Researcher: The target is a C-type lysozyme inhibitor domain-containing protein from Cyanophyceae, possibly just one domain of it: MINNPGAILPESSDSGFIKCNNDEIAIPKNTPVTVLNGNGKRTYSAFINNSLSDITLVLEDKSKAAINKGIVLKPNGSFEITSINLYKGKVSVISAQNSRLSFVECSE

The starting minibinder has 87 residues: DDEGNLKVRMLRRGIYVNATAAYTDDDGNKYLMVATLRLENGKLKEAEEPQYLVQEKGKIDFKLIKESELPPKARRAMRRFLKRLLQ

Predicted complex (target, then binder):
């Protein structure tokens, strides 16, 4: 058997974890978008604003997303869901301009 | 700062620092402060007013609240944490 710990470690950091999904989503201006559905197994998420306009992120259904009424991510700004603020519900976004959000969701 | 039930996480990307502070009260309600700071001239400044959220016990969603709606202990701890960062 050929095992090299450095070579066989999954990129998702299997140390008590899990699988992670990474993606990027376009946000049409003034249009609420669902980023993550509810996930009872979620253990971590991160969101990064990869655009030049603010993105408002809410920890609610997209029907509740309103510009500047939530967590405001400046360009290159980010937000994490971790053990300190673990949230397993929907994550939704809205922006006043066409924008892009990168994100990851890891589950147990 | 070792203040009680306040747990913090900070993430820097470029000139912005995003700070999240979390507090759980005795009734099981969870409160968040989410602050966005900007590094200017070697010092951190607020890039946006902090946003505050609550997840009530038994509820899934976090809803936006005003700072005045925080439990007094959480508000004091969160203000102290921010004051330390902005120095």
């Amino acid at each position: 058997m050929i095992n090299n710990p450095g070579a066989i470690l999954p990129e998702s950091s299997d140390s008590g974890f899990i699988k992670c999904n990474n993606d990027e989503i376009a946000i049409p201006k003034n249009t609420p978008v669902t980023v993550l559905n509810g996930n009872g197994k979620r253990t971590y998420s991160a969101f990064i604003n990869n655009s030049l306009s603010d993105i408002t992120l809410v920890l609610e259904d997209k029907s509740k997303a309103a510009i500047n009424k939530g967590i405001v991510l400046k360009p290159n700004g980010s937000f994490e869901i971790t053990s300190i603020n673990l949230y397993k519900g929907k994550v939704s976004v809205i922006s006043a301009q066409n924008s892009r959000l990168s994100f990851v969701e890891c589950s147990e | 700062d070792d203040e009680g039930n306040l747990k913090v996480r900070m993430l820097r990307r470029g000139i912005y620092v995003n700070a999240t502070a979390a507090y759980t009260d005795d009734d099981g309600n969870k409160y968040l402060m989410v602050a966005t700071l900007r590094l200017e001239n070697g010092k951190l400044k607020e890039a946006e007013e902090p946003q505050y959220l609550v997840q009530e016990k038994g509820k899934i969603d976090f809803k936006l609240i005003k700072e005045s709606e925080l439990p007094p202990k959480a508000r004091r701890a969160m203000r102290r944490f921010l004051k330390r960062l902005l120095q």

Where do they meet?

Modeller: The binder's strands and loops cover the target's strand residues Ile71 and Ser78 to Glu80, along with loop residues including Leu59, Lys74, Ile84 and Asn85. All structures and effects here are a model's predictions, plausible but not verified by measurement.

Researcher: Take the binder mutations Arg9Met and Leu32Asn. These strand residues touch target Thr82 and Asn85, respectively.

Modeller: The pair is expected to reduce affinity, and the model cannot place the variant reliably. Losing a charged group at one position or a hydrophobic surface at the other could be responsible.

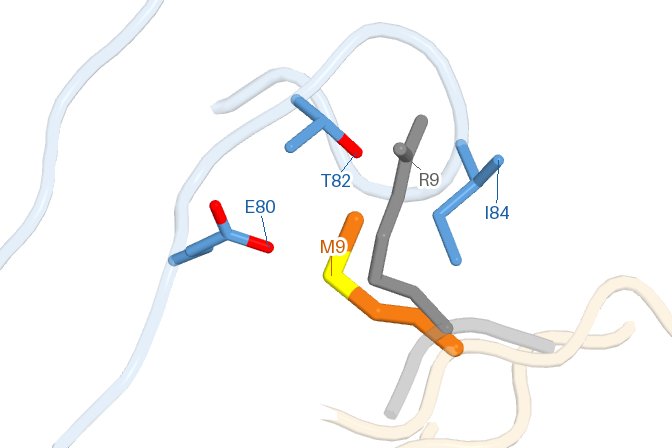
Arg9Met, overlaid on the earlier pose near target Glu80, Thr82 and Ile84, with the old side chain gray, the new orange and target residues blue. Dashes in these pictures mark polar contacts in a single prediction; some don't hold up in repeat predictions, and the text doesn't count them.

Researcher: What about Arg13Ser, Asn18Gln and Glu48Thr? Strand residue Arg13 touches target Ile48, strand residue Asn18 hydrogen-bonds to target Ser78, and loop residue Glu48 meets target Lys74.

Modeller: They are predicted to be beneficial, giving a new working design. Ser13 hydrogen-bonds to the target's Asn76 backbone and rests against Gly77. Gln18 keeps the bond to the target's Ser78 backbone and reaches Phe79, while Thr48 adds target Val72. A closer fit along this stretch may explain the shared gain.

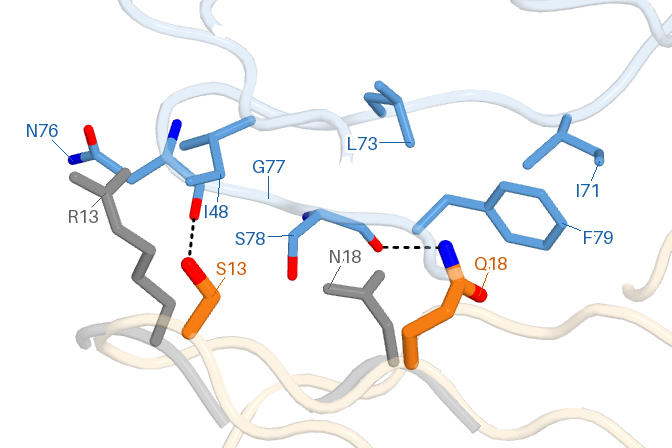
Arg13Ser and Asn18Gln near target Asn76, Gly77, Ser78 and Phe79.

Researcher: And Leu11Gln, Gln18His and Asp61Tyr? Strand residue Leu11 covers target Ser78 to Glu80, Gln18 bonds to target Ser78, and loop residue Asp61 bonds to target Tyr87 beside Glu60.

Modeller: Affinity is expected to fall sharply, with no dependable placement. Histidine's rigid ring may fail to reproduce glutamine's backbone bond, though three simultaneous mutations obscure the cause.

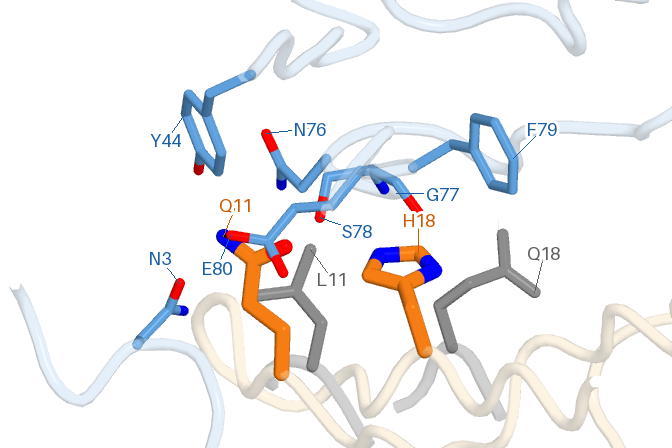
Gln18His and Leu11Gln near target Ser78, Phe79 and Glu80.

Researcher: Consider Thr20Tyr with Asp61Asn. Strand residue Thr20 grazes target Phe79, Ile84 and Asn85, and Asp61 sits near the like charge of target Glu60.

Modeller: This is predicted to be strongly deleterious, and the docking becomes uncertain. Asparagine should relieve repulsion, but any relief is insufficient; tyrosine may be too bulky here.

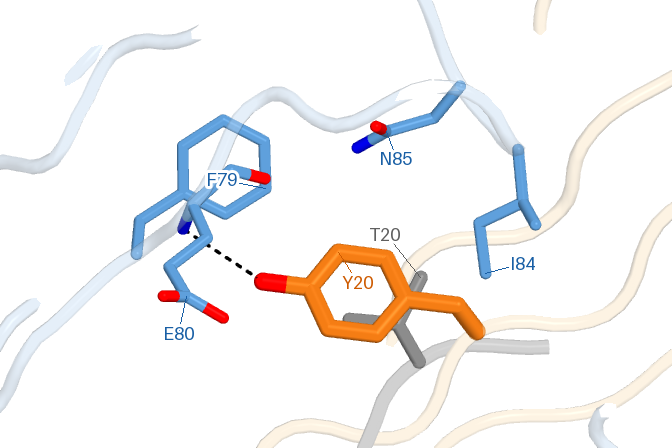
Thr20Tyr near target Phe79, Ile84 and Asn85.

Researcher: How do Leu11Lys and Gln51Arg fare? Leu11 lies over target Ser78 to Glu80, and strand residue Gln51 touches target Gly70.

Modeller: They are expected to enhance affinity greatly, and both enter the working design. Lys11 forms a salt bridge with target Glu80, and Arg51 hydrogen-bonds to the backbone of target Asn68 and Gly70. These polar pairings probably outweigh a lost bond between binder Thr36 and target Val72.

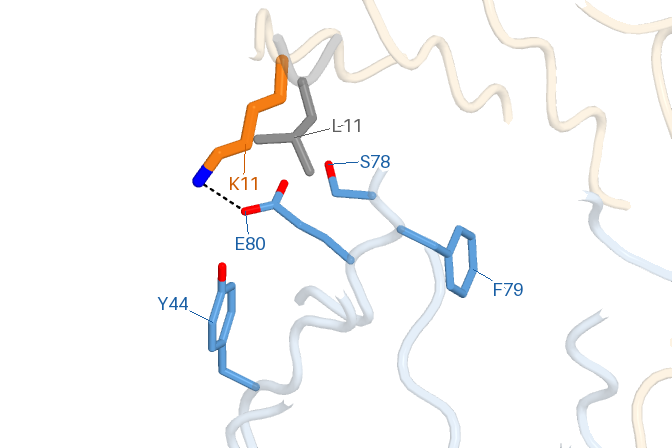
Leu11Lys near target Tyr44, Ser78, Phe79 and Glu80.

Researcher: Suppose Gln18Asn comes with Phe62Leu. Gln18 bonds to target Ser78, while loop residue Phe62 lies against target Leu59 and Tyr87, pairing its backbone with Leu59's.

Modeller: A large reduction in affinity is expected, with no convincing bound arrangement. Asparagine did bond to target Ser78 at the start, so suspicion leans toward losing the aromatic ring.

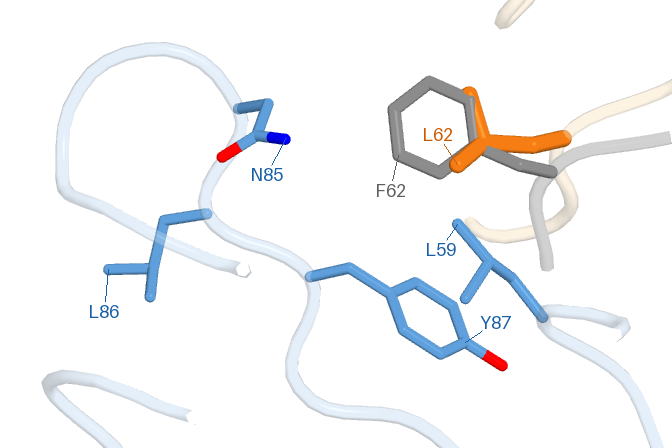
Phe62Leu near target Leu59, Asn85, Leu86 and Tyr87.

Researcher: What of Thr20Ile and Thr48Glu? Thr20 now contacts target Ile84 and Asn85, and Thr48 contacts target Val72 and Lys74.

Modeller: The prediction is strongly beneficial, so this becomes the working design. Ile20 adds target Phe79, plausibly because it keeps threonine's branched shape while offering more hydrophobic surface. The restored Glu48 makes a salt bridge with target Lys74, despite the nearby negative Asp54. Binder Arg9 also trades a salt bridge with target Glu80 for a hydrogen bond to Thr82.

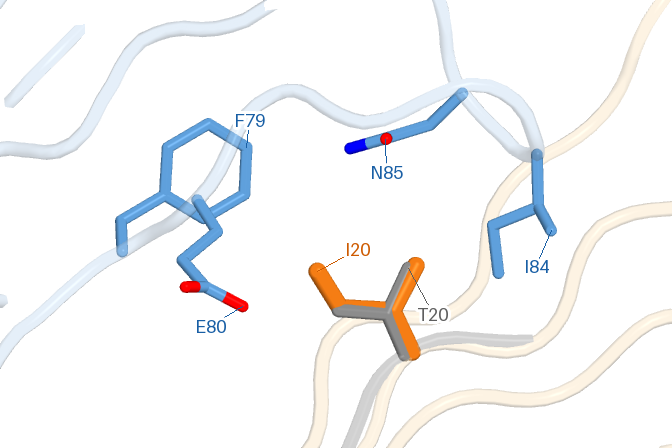
Thr20Ile near target Phe79, Ile84 and Asn85.

Researcher: Take Glu48Met with Arg51Lys. Glu48 pairs with target Lys74, and Arg51 bonds to the backbone of target Asn68 and Gly70.

Modeller: Together they are predicted to be highly deleterious, leaving the binder's position unresolved. Methionine cannot form the salt bridge, and lysine offers fewer hydrogen-bonding directions than arginine; either may matter.

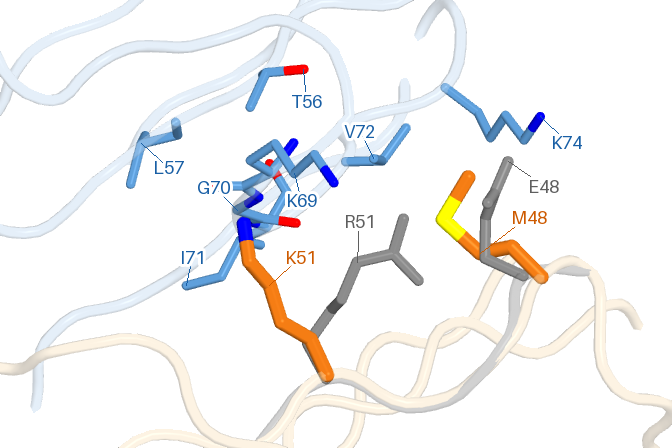
Glu48Met and Arg51Lys, overlaid on the earlier pose near target Gly70, Val72 and Lys74.

Researcher: And Leu32Val with Arg51Ile, where Leu32 touches target Asn85 and Arg51 holds the target backbone?

Modeller: Expected affinity drops steeply, and no trustworthy complex emerges. Isoleucine's side chain cannot donate hydrogen bonds, and valine may be too short to reach the target.

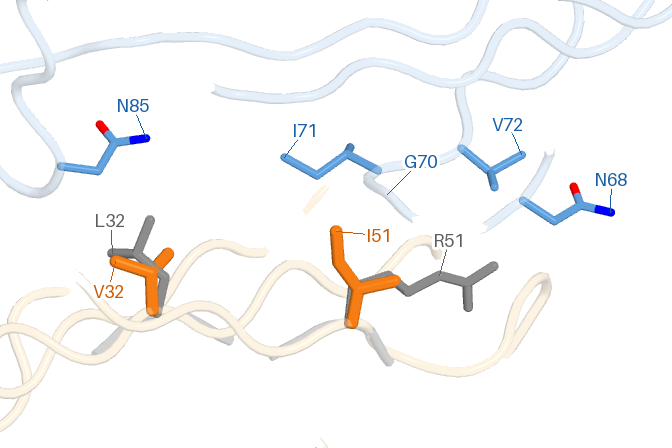
Arg51Ile and Leu32Val, overlaid on the earlier pose near target Asn68, Gly70 and Asn85.

Researcher: Consider Ala22Pro, Arg51Met and Asp61Glu. Strand residue Ala22 skims target Ile84, Arg51 bonds to target Asn68 and Gly70, and Asp61 neighbours target Glu60.

Modeller: This variant is predicted to be severely deleterious, without a settled pose. Proline may disrupt the strand, methionine lacks arginine's donors, and glutamate preserves the like charge.

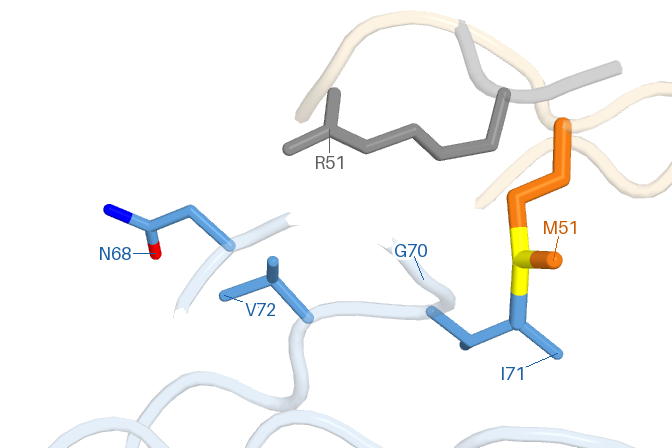
Arg51Met near target Asn68, Gly70, Ile71 and Val72.

Researcher: What happens with Lys11Met and Ala22Glu? Lys11 pairs with target Glu80, and Ala22 only brushes target Ile84.

Modeller: They are expected to reduce affinity substantially, and the placement is unreliable. The salt bridge becomes impossible, while a new charge may sit poorly beside the target's hydrophobic Ile84.

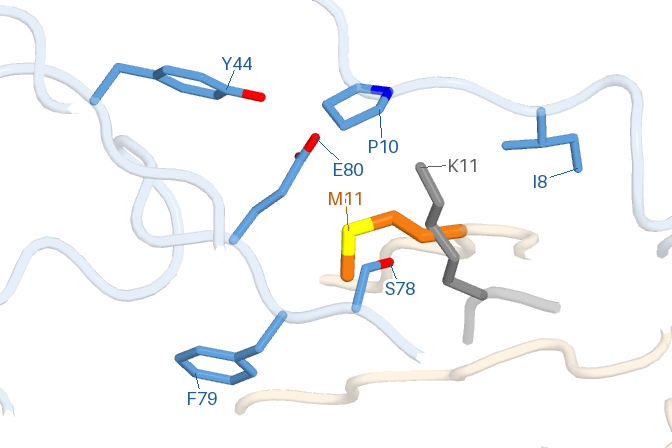
Lys11Met near target Tyr44, Ser78, Phe79 and Glu80.

Researcher: How about Ser13Ile, Leu32Glu and Leu64Met? Ser13 bonds to target Asn76, Leu32 meets target Asn85, and loop residue Leu64 touches target Lys69.

Modeller: The predicted effect is strongly deleterious, with the binding geometry in doubt. Isoleucine removes a hydroxyl near the target backbone, and glutamate puts charge where leucine supplied hydrophobic surface. Neither is established as the cause.

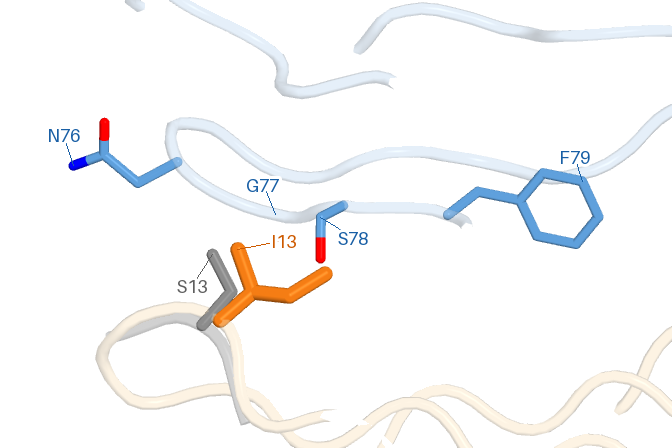
Ser13Ile, overlaid on the earlier pose near target Asn76, Gly77 and Ser78.

Researcher: Take Arg9Asn with Phe62Leu. Arg9 bonds to target Thr82 and touches Ile84, while Phe62 rests on target Leu59 and Tyr87.

Modeller: Affinity is expected to be much reduced, with no firm pose. Both variants containing Leu62 fare badly, suggesting the ring matters, although asparagine also lacks Arg9's reach.

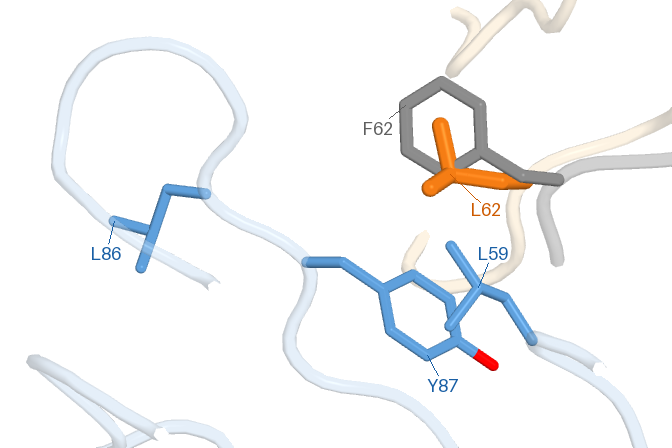
Phe62Leu near target Leu59, Leu86 and Tyr87.

Researcher: And Ile20Arg, Ala47Glu and Asp61Phe? Ile20 contacts target Phe79, Ile84 and Asn85, loop residue Ala47 grazes target Lys74, and Asp61 adjoins target Glu60.

Modeller: The trio is predicted to be very deleterious, and the model cannot dock it with confidence. A long, charged arginine probably suits that largely hydrophobic patch poorly, though the loop mutations may contribute.

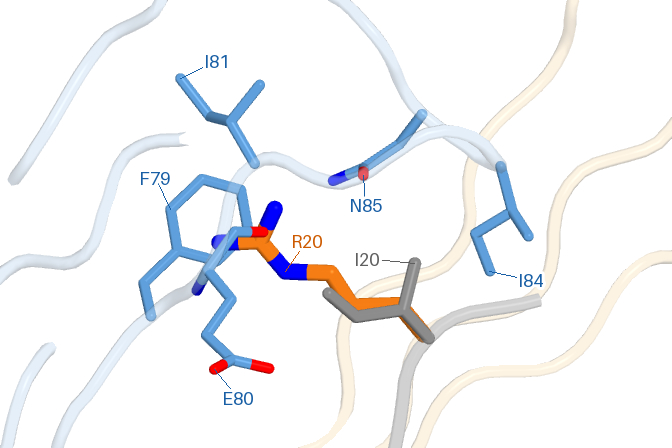
Ile20Arg, overlaid on the earlier pose near target Phe79, Ile84 and Asn85.

Researcher: What about Lys11Leu and Leu32Phe? Lys11 forms the salt bridge to target Glu80, and Leu32 touches target Asn85.

Modeller: They are predicted to be roughly neutral, so the working design stands. Leu11 still touches target Glu80, without the charge pairing, while Phe32 extends to target Leu59, Ile71 and Phe79. That broader contact may offset the lost salt bridge, along with binder Arg9's lost bond to target Thr82 and binder Val34's lost contact with target Phe79.

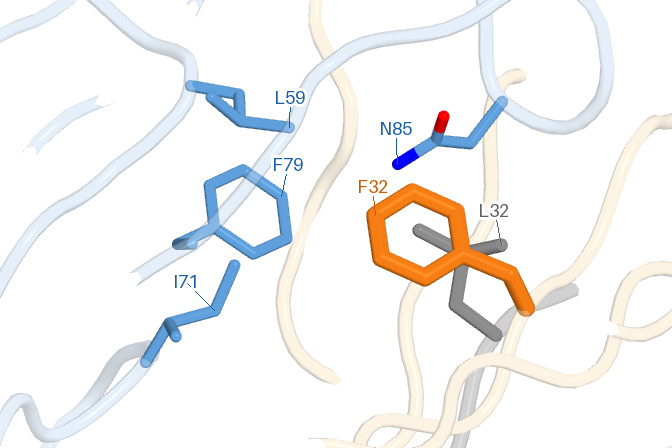
Leu32Phe near target Leu59, Ile71, Phe79 and Asn85.

Researcher: Consider Gln18Lys and Val34Phe. Gln18 bonds to target Ser78 and touches Phe79, and strand residue Val34 sits against target Ile71 and Phe79.

Modeller: A major loss of affinity is expected, and no clear pose survives. Phenylalanine may crowd a spot that valine already fills, and lysine may not replace the amide's backbone bond.

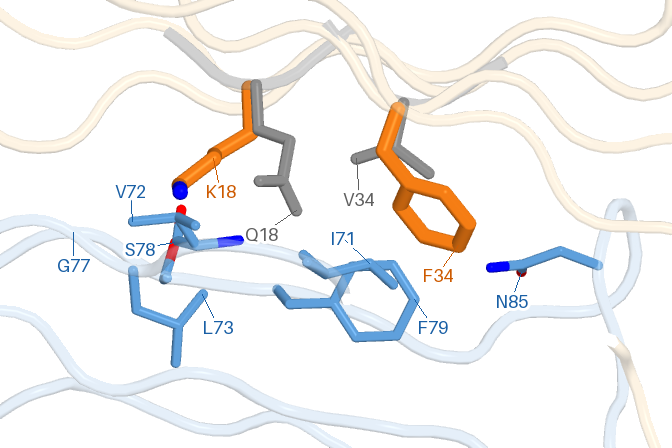
Val34Phe and Gln18Lys, overlaid on the earlier pose near target Ile71, Ser78 and Phe79.

Researcher: And Ser13Asn with Arg51Lys? Ser13 bonds to target Asn76 and touches Gly77, while Arg51 bonds to target Asn68 and Gly70 and lies against the latter.

Modeller: This is predicted to be strongly deleterious. Both replacements keep those backbone bonds, but the snug contacts with the target's glycines disappear. Binder Arg9 also loses its bond to target Thr82, and binder Glu48 its close fit against target Lys74. Shape may matter as well as hydrogen bonding, though the contacts only partly explain so large a drop.

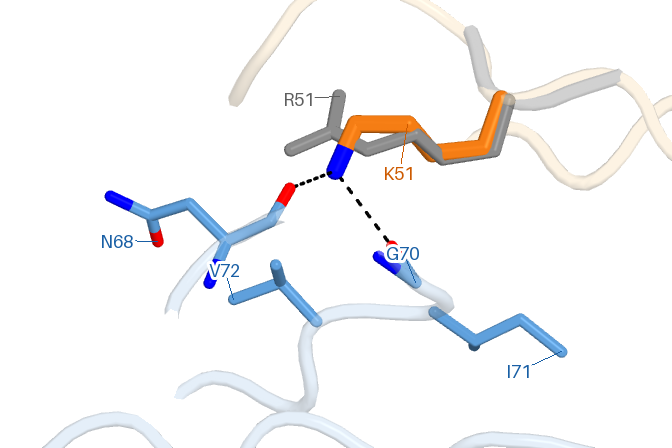
Arg51Lys near target Asn68, Gly70, Ile71 and Val72.

Researcher: Which design is best overall?

Modeller: The working design, carrying Leu11Lys, Arg13Ser, Asn18Gln, Thr20Ile and Gln51Arg. Its modelled interface is confident, and it is expected to have much greater affinity than the start: DDEGNLKVRMKRSGIYVQAIAAYTDDDGNKYLMVATLRLENGKLKEAEEPRYLVQEKGKIDFKLIKESELPPKARRAMRRFLKRLLQ

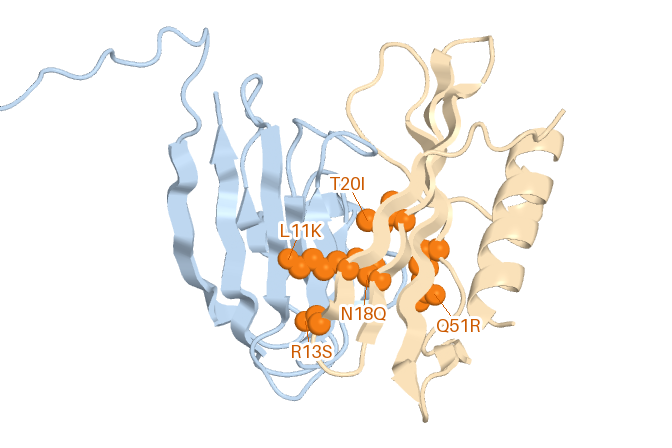
The final complex, with the target pale blue, the binder pale orange and side chains differing from the start as orange spheres.

Researcher: So what does this target want from a binder?

Modeller: The predictions favor a hydrophobic centre with polar anchors around it, though mutations always came in groups, so individual roles are inferred. In the centre, compact Ile20 and Val34 meet target Phe79, Ile84 and Ile71. Binder position 32 takes a large hydrophobic residue, leucine or possibly phenylalanine, and aromatic Phe62 covers target Leu59 and Tyr87.

Around these, the binder's small Ser13, amide Gln18 and long Arg51 bond to the target backbone. Binder Arg9 reaches target Thr82, while Lys11 and Glu48 complement target Glu80 and Lys74, though the Lys11 bridge appears dispensable alongside Phe32.

The predictions discourage bulk or charge at binder positions 20 and 22, a ring at 34, small or polar residues at 32, and replacing Arg51 or Phe62. Even binder Asp61, despite the like charge of target Glu60, seems best left alone, since every variant replacing it is expected to reduce affinity.